# Nanobody substitutions against a protein adenylyltransferase

Target, a protein adenylyltransferase: MDALALLRQATPELKKRFGVAKIGLFGSYVRGEERPDSDVDVLVLFREEETFDNYMDCKFYLEDLFGRKVDLVMEGAIKKRLRPYIISEVVYA

Starting nanobody binder, numbered sequentially along its chain: QLQLVESGGGLVQAGGSMRLSCAASRNIINYQAGWHRQAPGKQRELVAKIHGTSTDYADSVKGRFTISRDNTKNTVYLQMNSLKVEDTAVYYCAALDYYDGSGNWGQGTQVTVSS

The predicted pose of the binder on its target:
């Protein structure tokens, strides 16, 4: 599975349907270290206030798109200690 | 990673009642939580959600379903009364912690309402 290609193809719909401003991959899929059953780590920023509805619907859409679990992380909620490492490796769609 | 496990689903006759439970793997006092459902051939739809004391319901279930939670047991409930055949679906628990910036779905539990 080419997760980045799938995410890039889906980005127009993600922006339109779920109010996504930016979305990208990080973690094992970016480093090429993923296993067949690895969760996909996704970083998201919403244009407007994030809601239960848009977060959960976006996560469900992405899990259907990738056919596996997605760890969907909102950019504003990254722990301070981890932020430089995640931001430095994230590959935006 | 937050884990959610649904239980309480099964077969029930129309007009009957059923209570679903969703056990969370950790404290969910600060979470927004909810129930969604997916009927055969349809998209997953919101049924009910709860945050603090605030609740919200899909129009199709208002007056029949009640969402609640027990923070001491890290459990969210969906009480379903006056069940209709149209309520037949897989029911999924969902929870989102805005502070932690993460949420998850449960695996789902089947509810089948027979006439």
């Amino acid at each position: 599975m080419d997760a980045l290609a799938l995410l890039r193809q889906a980005t127009p719909e993600l922006k339109k349907r779920f109010g996504v401003a930016k979305i990208g991959l990080f973690g094992s899929y970016v480093r090429g270290e993923e296993r067949p059953d690895s969760d996909v780590d996704v970083l998201v920023l919403f244009r407007e206030e994030e809601t239960f509805d848009n977060y959960m619907d976006c996560k469900f859409y992405l899990e259907d798109l990738f056919g596996r679990k997605v760890d969907l992380v909102m950019e504003g909620a990254i722990k301070k200690r981890l932020r430089p490492y995640i931001i430095s490796e994230v590959v935006y769609a | 990673q937050l884990q959610l496990v649904e239980s309480g689903g099964g077969l029930v006759q129309a007009g009957g009642s059923m209570r679903l439970s969703c056990a969370a793997s950790r404290n969910i006092i600060n979470y927004q939580a909810g129930w969604h459902r997916q009927a055969p051939g349809k998209q997953r739809e919101l049924v009910a959600k709860i945050h603090g004391t605030s609740t919200d319901y899909a129009d199709s279930v208002k007056g029949r379903f009640t969402i609640s939670r027990d923070n001491t047991k890290n459990t969210v409930y969906l009480q379903m009364n006056s069940l209709k055949v149209e309520d037949t679906a897989v029911y999924y628990c969902a929870a989102l912690d805005y502070y932690d910036g993460s949420g998850n779905w449960g695996q789902g539990t089947q509810v089948t309402v027979s006439s």

All structures and binding outcomes here are computed predictions, not measurements.

## Trial 1: G34T

Predicted binding by the G34T variant falls far below that of the starting design, which remains the incumbent. Binder Gly34, in CDR1, only grazes target Phe52, and with threonine there the model finds no reliable pose. A branched side chain may need space that glycine leaves free for the aromatic ring.

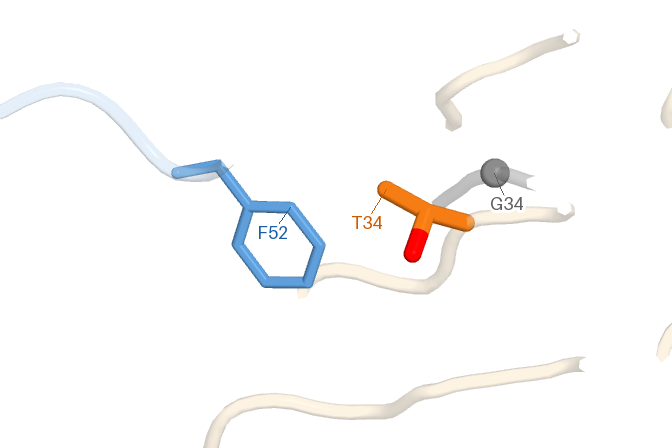
G34T beside target Phe52, with the old residue in gray, the new one in orange and the target in blue. In every panel, a dashed line is a polar contact in that particular model; some don't hold up in repeat predictions, and the text doesn't count them.

## Trial 2: A94G

With A94G, modelled binding stays about level with the incumbent's, and the substitution is not kept. Binder Ala94, at the base of CDR3, rests against target Phe52 and Met56, whereas glycine scarcely reaches either. The methyl group apparently fits this hydrophobic patch without contributing much.

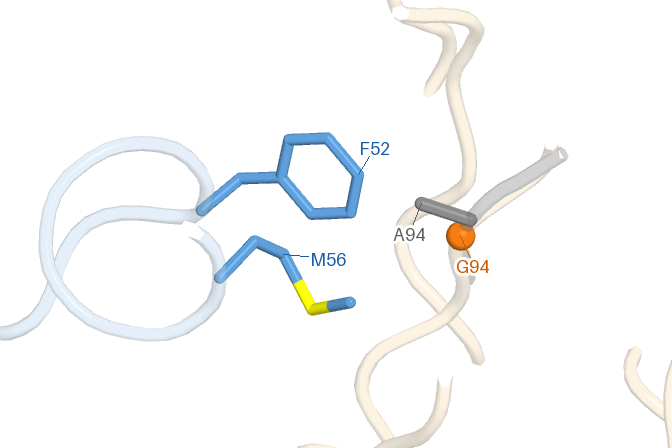
A94G with target Phe52 and Met56.

## Trial 3: G103D

Versus the incumbent, the G103D variant is predicted to be a much weaker binder. The backbone of binder Gly103, in CDR3, hydrogen-bonds to target Tyr55, but the aspartate variant cannot be placed with confidence. So close an approach to the target helix probably leaves little room for a side chain, and burying a charge could add to the cost.

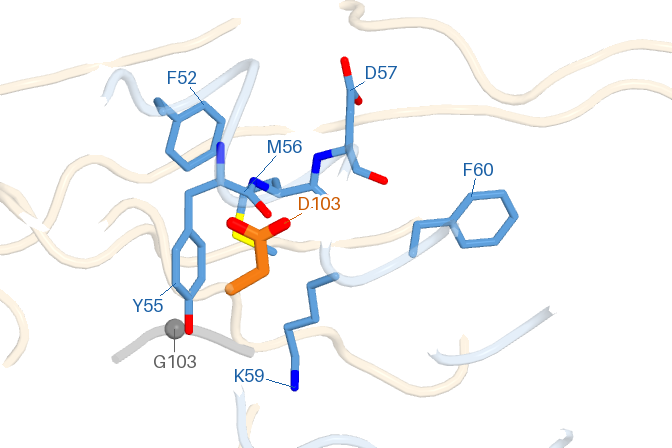
G103D laid onto the incumbent's pose, with target residues including Tyr55, Met56 and Lys59.

## Trial 4: S102M

S102M makes little difference to how well the nanobody is expected to bind. Binder Ser102, in CDR3, brushes target Tyr55 and Leu72, while the longer methionine lies against Asp71 and Val73 on a target strand. The added packing brings no clear benefit, perhaps because holding a flexible side chain still has its own cost. Serine stays.

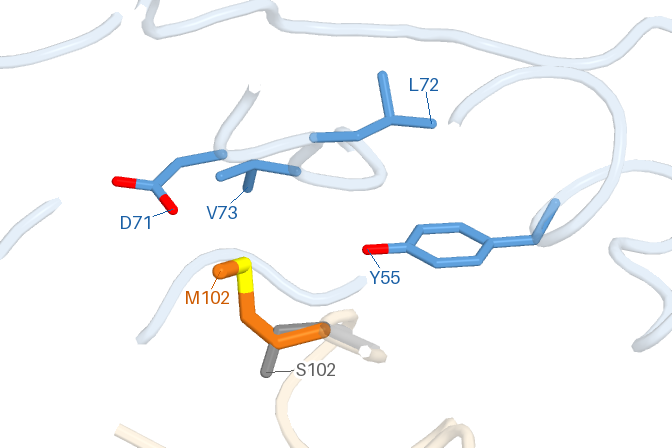
S102M with target Tyr55, Asp71, Leu72 and Val73.

## Trial 5: L96K

Computed binding by the L96K variant resembles that of the incumbent, which is retained. Binder Leu96, in CDR3, sits against target Phe52 and Tyr55. Lysine keeps both contacts, plausibly through its hydrocarbon stem, and adds packing and a salt bridge with target Glu50. However, the backbone hydrogen bond between binder Gly101 and target Met74 disappears, so gain and loss may cancel.

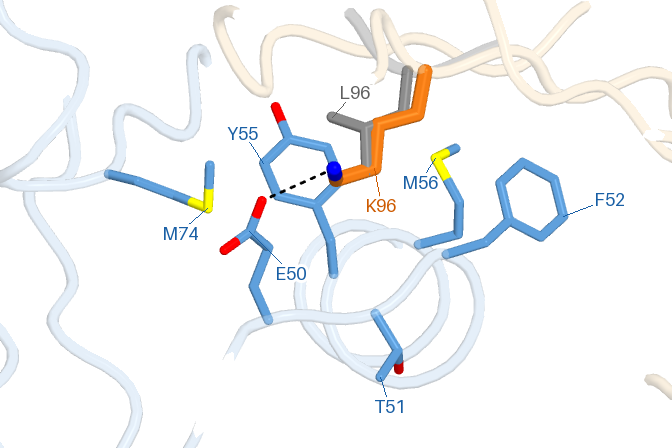
L96K with target residues including Glu50, Phe52, Tyr55 and Met74.

## Trial 6: G103Y

With G103Y, predicted binding deteriorates sharply relative to the incumbent. Glycine lets the binder backbone hydrogen-bond to target Tyr55, whereas tyrosine yields no dependable pose. An uncharged ring fares as badly as aspartate, which suggests a shortage of space more than a problem of charge.

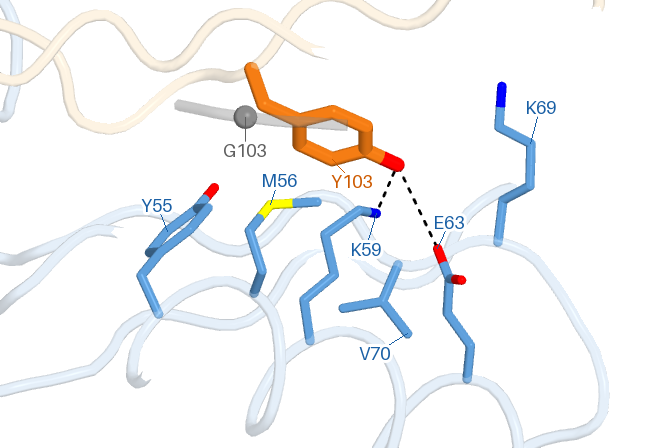
G103Y with target residues including Tyr55, Met56, Lys59 and Glu63.

## Trial 7: Y98S

The Y98S variant is modelled as about as good a binder as the incumbent and is not adopted. Binder Tyr98, in CDR3, leans on target Glu50 and hydrogen-bonds to the backbone of target Phe52. Serine makes no lasting contact, and binder Gly101 loses its backbone bond to target Met74. The contacts do not explain why these losses cost so little.

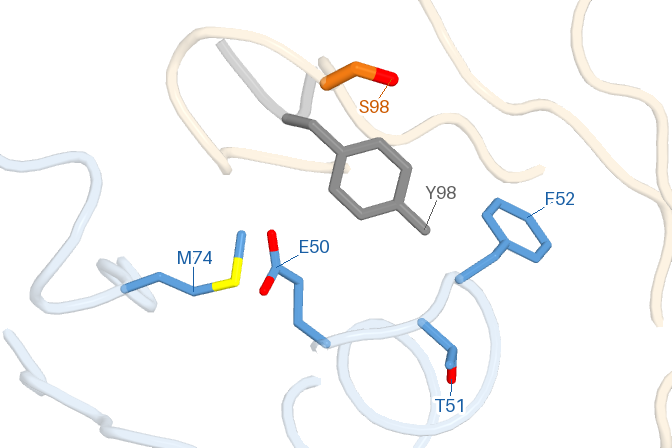
Y98S with target Glu50, Thr51, Phe52 and Met74.

## Trial 8: D100R+S102T

D100R+S102T makes the nanobody bind far better in the prediction, and this variant becomes the incumbent. In CDR3, binder Asp100 skims target Ala77 and Lys79, while arginine skims only Ala77. Threonine at binder position 102 trades serine's faint contacts with target Tyr55 and Leu72 for packing against Val73.

Threonine favors an extended backbone and offers a methyl group, which may suit this target strand. The charge reversal at position 100 could also matter, and neither substitution is tested alone.

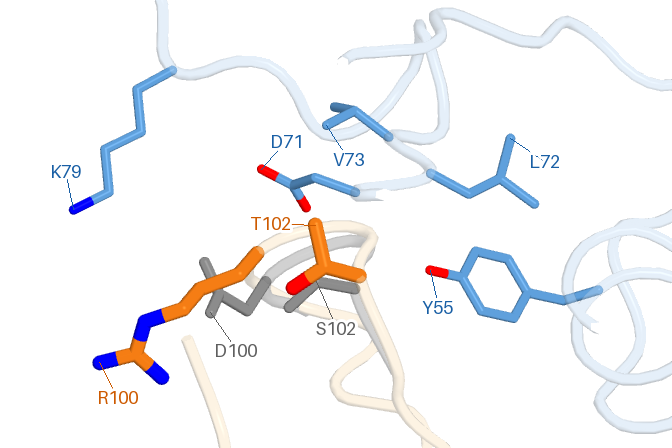
D100R+S102T with target Tyr55, Asp71, Leu72, Val73 and Lys79.

## Trial 9: H51R

Predicted binding by the H51R variant surpasses that of the incumbent, so H51R is carried forward with D100R+S102T. Neither histidine nor arginine at this binder CDR2 position touches the target consistently. Direct contacts therefore do not account for the gain.

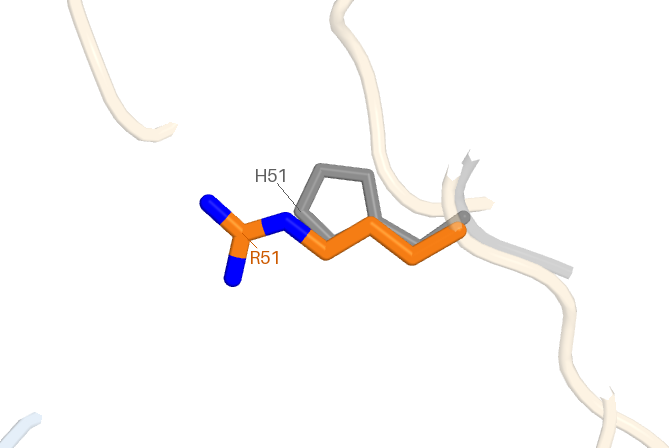
H51R, with no target residue near enough to be drawn.

## Trial 10: Y99H

With Y99H, computed binding is essentially unchanged, and the incumbent keeps its tyrosine. Either ring at this binder CDR3 position makes only glancing contact with target Ala77, so the exchange seems to disturb little in this design.

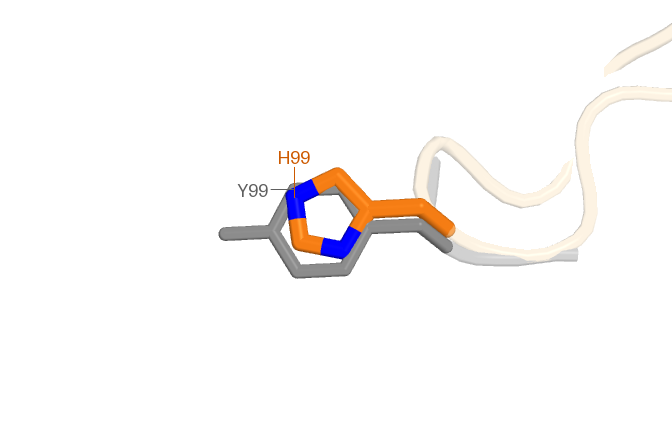
Y99H, with no target residue within drawing range.

## Trial 11: R100E+N104Y

Versus the incumbent, the R100E+N104Y variant is expected to be the weaker binder and is dropped. Binder Arg100 only grazes target Ala77, whereas glutamate lies against target Lys79 and forms a salt bridge with it. At binder position 104, also in CDR3, asparagine and tyrosine both just reach target Met56 and Lys59. Binder Leu46 gains contact with target Phe52.

The added contacts do not explain the decline, which cannot be assigned to either substitution. A new salt bridge evidently does not guarantee a better design.

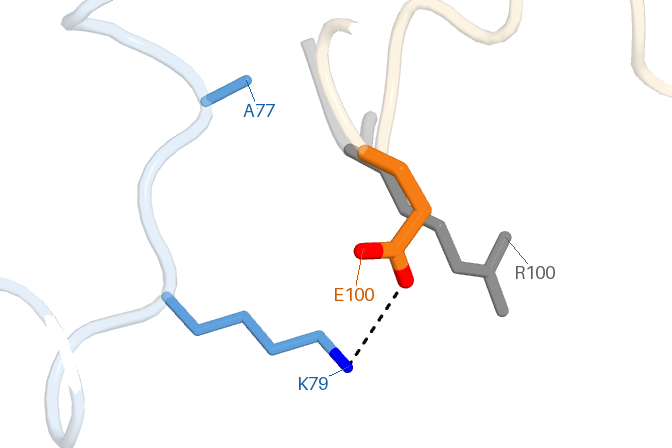
R100E with target Ala77 and Lys79.

## Trial 12: D97S

D97S is predicted to make the nanobody bind better, and it joins the incumbent. Binder Asp97, in CDR3, has no stable target contact, and serine merely brushes target Met74. Nearby, binder Tyr98 gains packing against target Thr51 and binder Asn104 against target Lys59, while binder Leu96 loses its packing against target Met74. The benefit may be indirect, arising from how the loop settles.

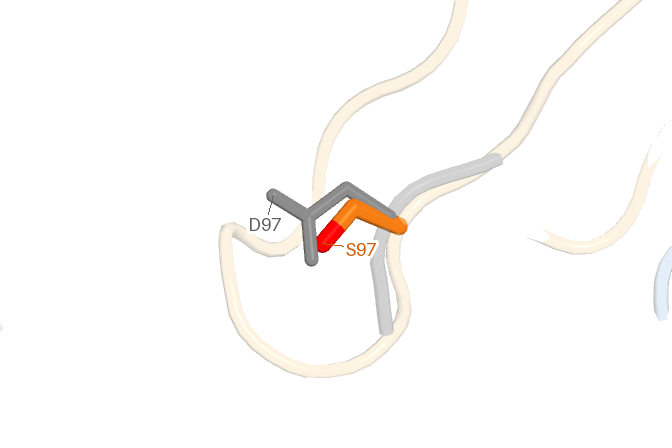
D97S, with no target residue close enough to show.

## Trial 13: G103L

Modelled binding by the G103L variant trails far behind that of the incumbent. In place of a complex with the binder Gly103 backbone bonded to target Tyr55, there is no trustworthy pose. Acidic, aromatic and aliphatic replacements all give this result, so the site probably needs glycine's small size or backbone freedom.

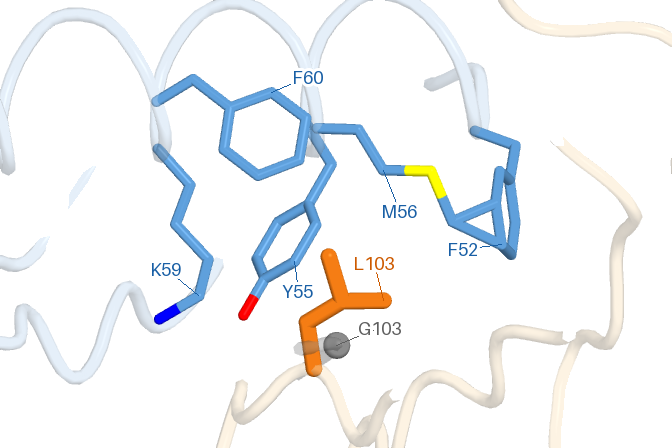
G103L with target Phe52, Tyr55, Met56, Lys59 and Phe60.

## Trial 14: L96I+Y98V

With L96I+Y98V, predicted binding drops steeply from the incumbent's level. Binder Leu96 contacts target Phe52 and Tyr55, while binder Tyr98 lies against target Glu50 and Thr51 and hydrogen-bonds to the Phe52 backbone. The variant has no convincing placement. Two side chains that branch next to the backbone might distort CDR3, but their effects cannot be separated, and each position tolerates a different substitution in the starting design.

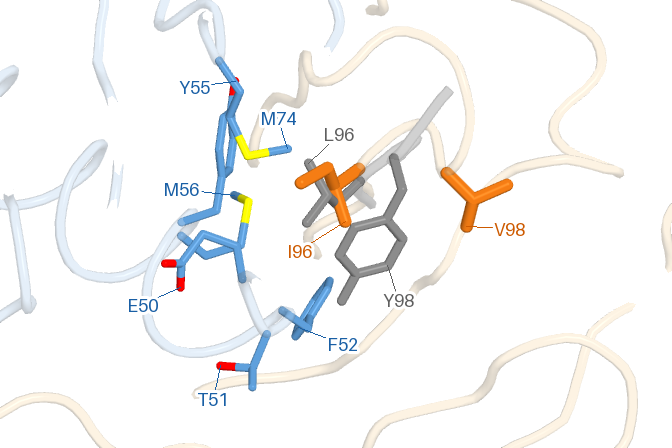
L96I+Y98V with target residues including Glu50, Thr51, Phe52 and Tyr55.

## Trial 15: L96Y+Y99H

Compared with the incumbent, the L96Y+Y99H variant is computed to be a far weaker binder. Tyrosine at binder position 96 keeps leucine's contacts with target Phe52 and Tyr55 and adds Glu50. Binder Tyr99 now hydrogen-bonds to target Lys79 in the incumbent, and histidine gives that up for a faint touch on target Ala77.

The neutral result for Y99H in trial 10 casts suspicion on the bulky ring at position 96. That earlier design has no Lys79 hydrogen bond to lose, however, so either substitution may contribute here.

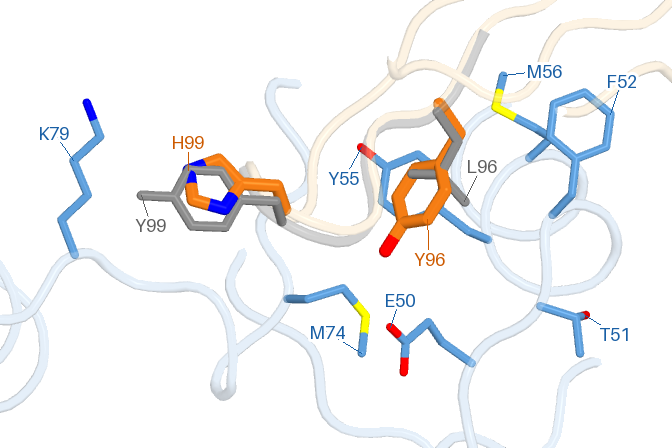
L96Y+Y99H with target residues including Glu50, Phe52, Tyr55 and Lys79.

## Trial 16: G34Q

G34Q makes the nanobody bind much worse than the incumbent in the model. Glutamine presses against target Phe52, which glycine hardly touches, but binder His36 and Lys49 lose their packing on that ring, and binder Arg44 leaves target Phe60. Binder Gln1 picks up contacts with target Asp39, Lys59 and Asp71. This pattern suggests that the added bulk shifts the whole nanobody, consistent with the crowding inferred for G34T.

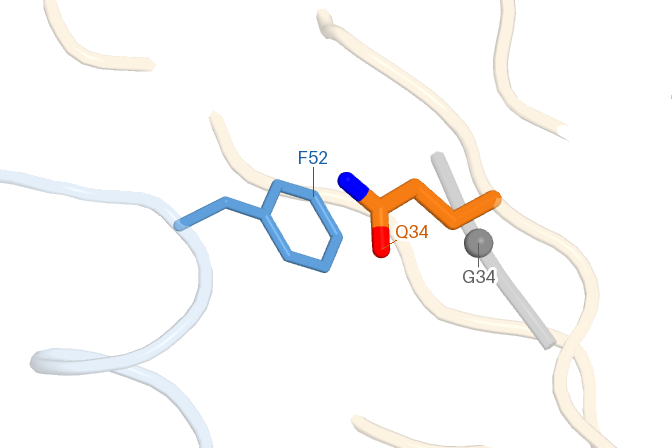
G34Q with target Phe52.

## Trial 17: A95T

Expected binding by the A95T variant falls short of the incumbent's. Both residues at this binder CDR3 position only skim target Phe52 and Met56. Elsewhere, binder Leu46 gains contact with target Phe52, while binder Tyr98 and Asn104 lose their packing against target Thr51 and Lys59, respectively. The larger residue may nudge the loop out of the arrangement seen with D97S.

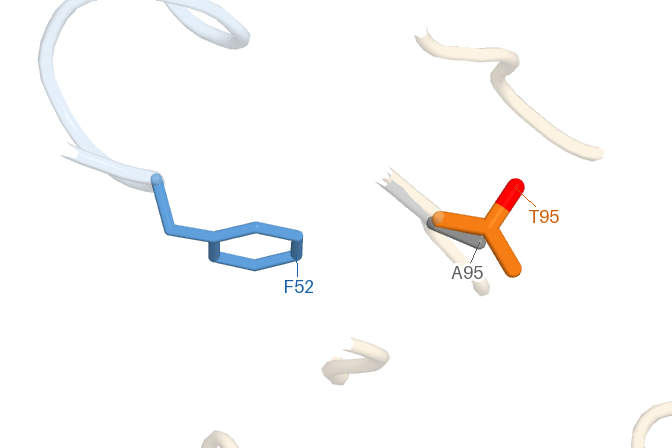
A95T with target Phe52.

## Trial 18: A94Y

With A94Y, computed binding worsens greatly relative to the incumbent. Binder Ala94 fits against target Phe52 and Met56, whereas the tyrosine variant has no reliable bound arrangement. Since glycine is tolerated in trial 2, this position appears to have an upper size limit.

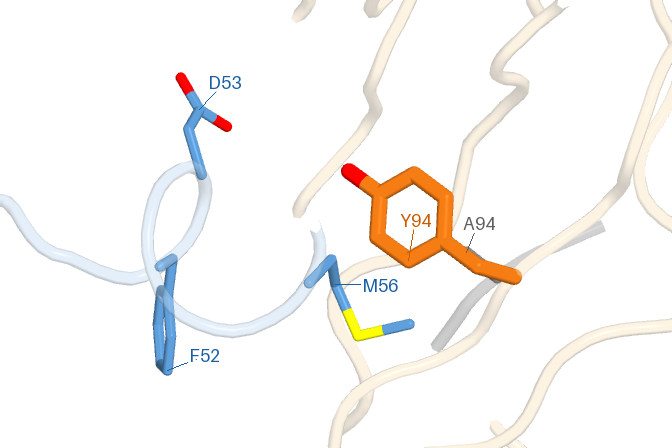
A94Y with target Phe52, Asp53 and Met56.

## Trial 19: G101S

Versus the incumbent, the G101S variant is predicted to be by far the weaker binder. Serine preserves this CDR3 position's backbone hydrogen bond with target Met74 and adds packing against target Met74 and Ala77, while binder Tyr98 loses contact with target Thr51. These changes hardly explain so large a drop. The loop may need a backbone conformation that glycine adopts more easily.

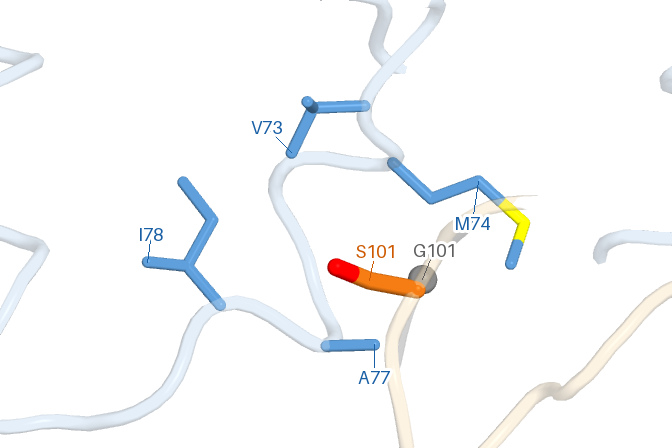
G101S with target Val73, Met74, Ala77 and Ile78.

## Final design: H51R+D97S+D100R+S102T

The best design overall is the incumbent from trial 12. It is predicted to bind far better than the starting nanobody, and its interface is modelled with confidence.

Final sequence: QLQLVESGGGLVQAGGSMRLSCAASRNIINYQAGWHRQAPGKQRELVAKIRGTSTDYADSVKGRFTISRDNTKNTVYLQMNSLKVEDTAVYYCAALSYYRGTGNWGQGTQVTVSS

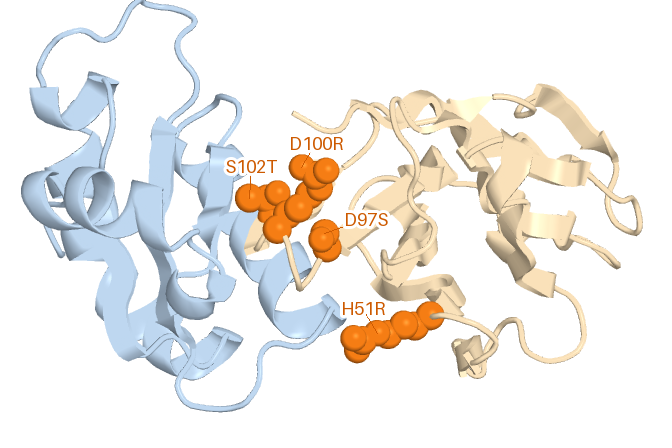
The final complex, with the target in pale blue, the binder in pale orange and the H51R+D97S+D100R+S102T side chains as orange spheres.

The predictions favor a binder that closely covers the target's helical face of Phe52, Tyr55, Met56 and Phe60. Binder Gln32, His36, Lys49, Ala94 and Leu96 surround target Phe52, with Lys49 also forming a salt bridge to target Asp53. Binder Trp105 spans target Met56, Lys59 and Phe60, and binder Arg44 also meets Phe60. Of these binder positions, only 94 and 96 are varied: the first accepts alanine or glycine, the second leucine or lysine.

Along the target strand, the models favor binder Gly101, bonded to the backbone of target Met74, and binder Thr102, set against target Val73 and supported only in combination with Arg100. Binder Arg51 and Ser97 help despite making little or no direct contact. Binder Tyr98 and Tyr99 supply hydrogen bonds, though each is replaceable in an earlier design.

Above all, the predictions favor keeping the binder's small residues small: glycine at 34, 101 and 103, and nothing larger than alanine at 94 and 95. They also disfavor L96I+Y98V, L96Y+Y99H and R100E+N104Y. Against this target, preserving a close fit appears to matter more than adding contacts.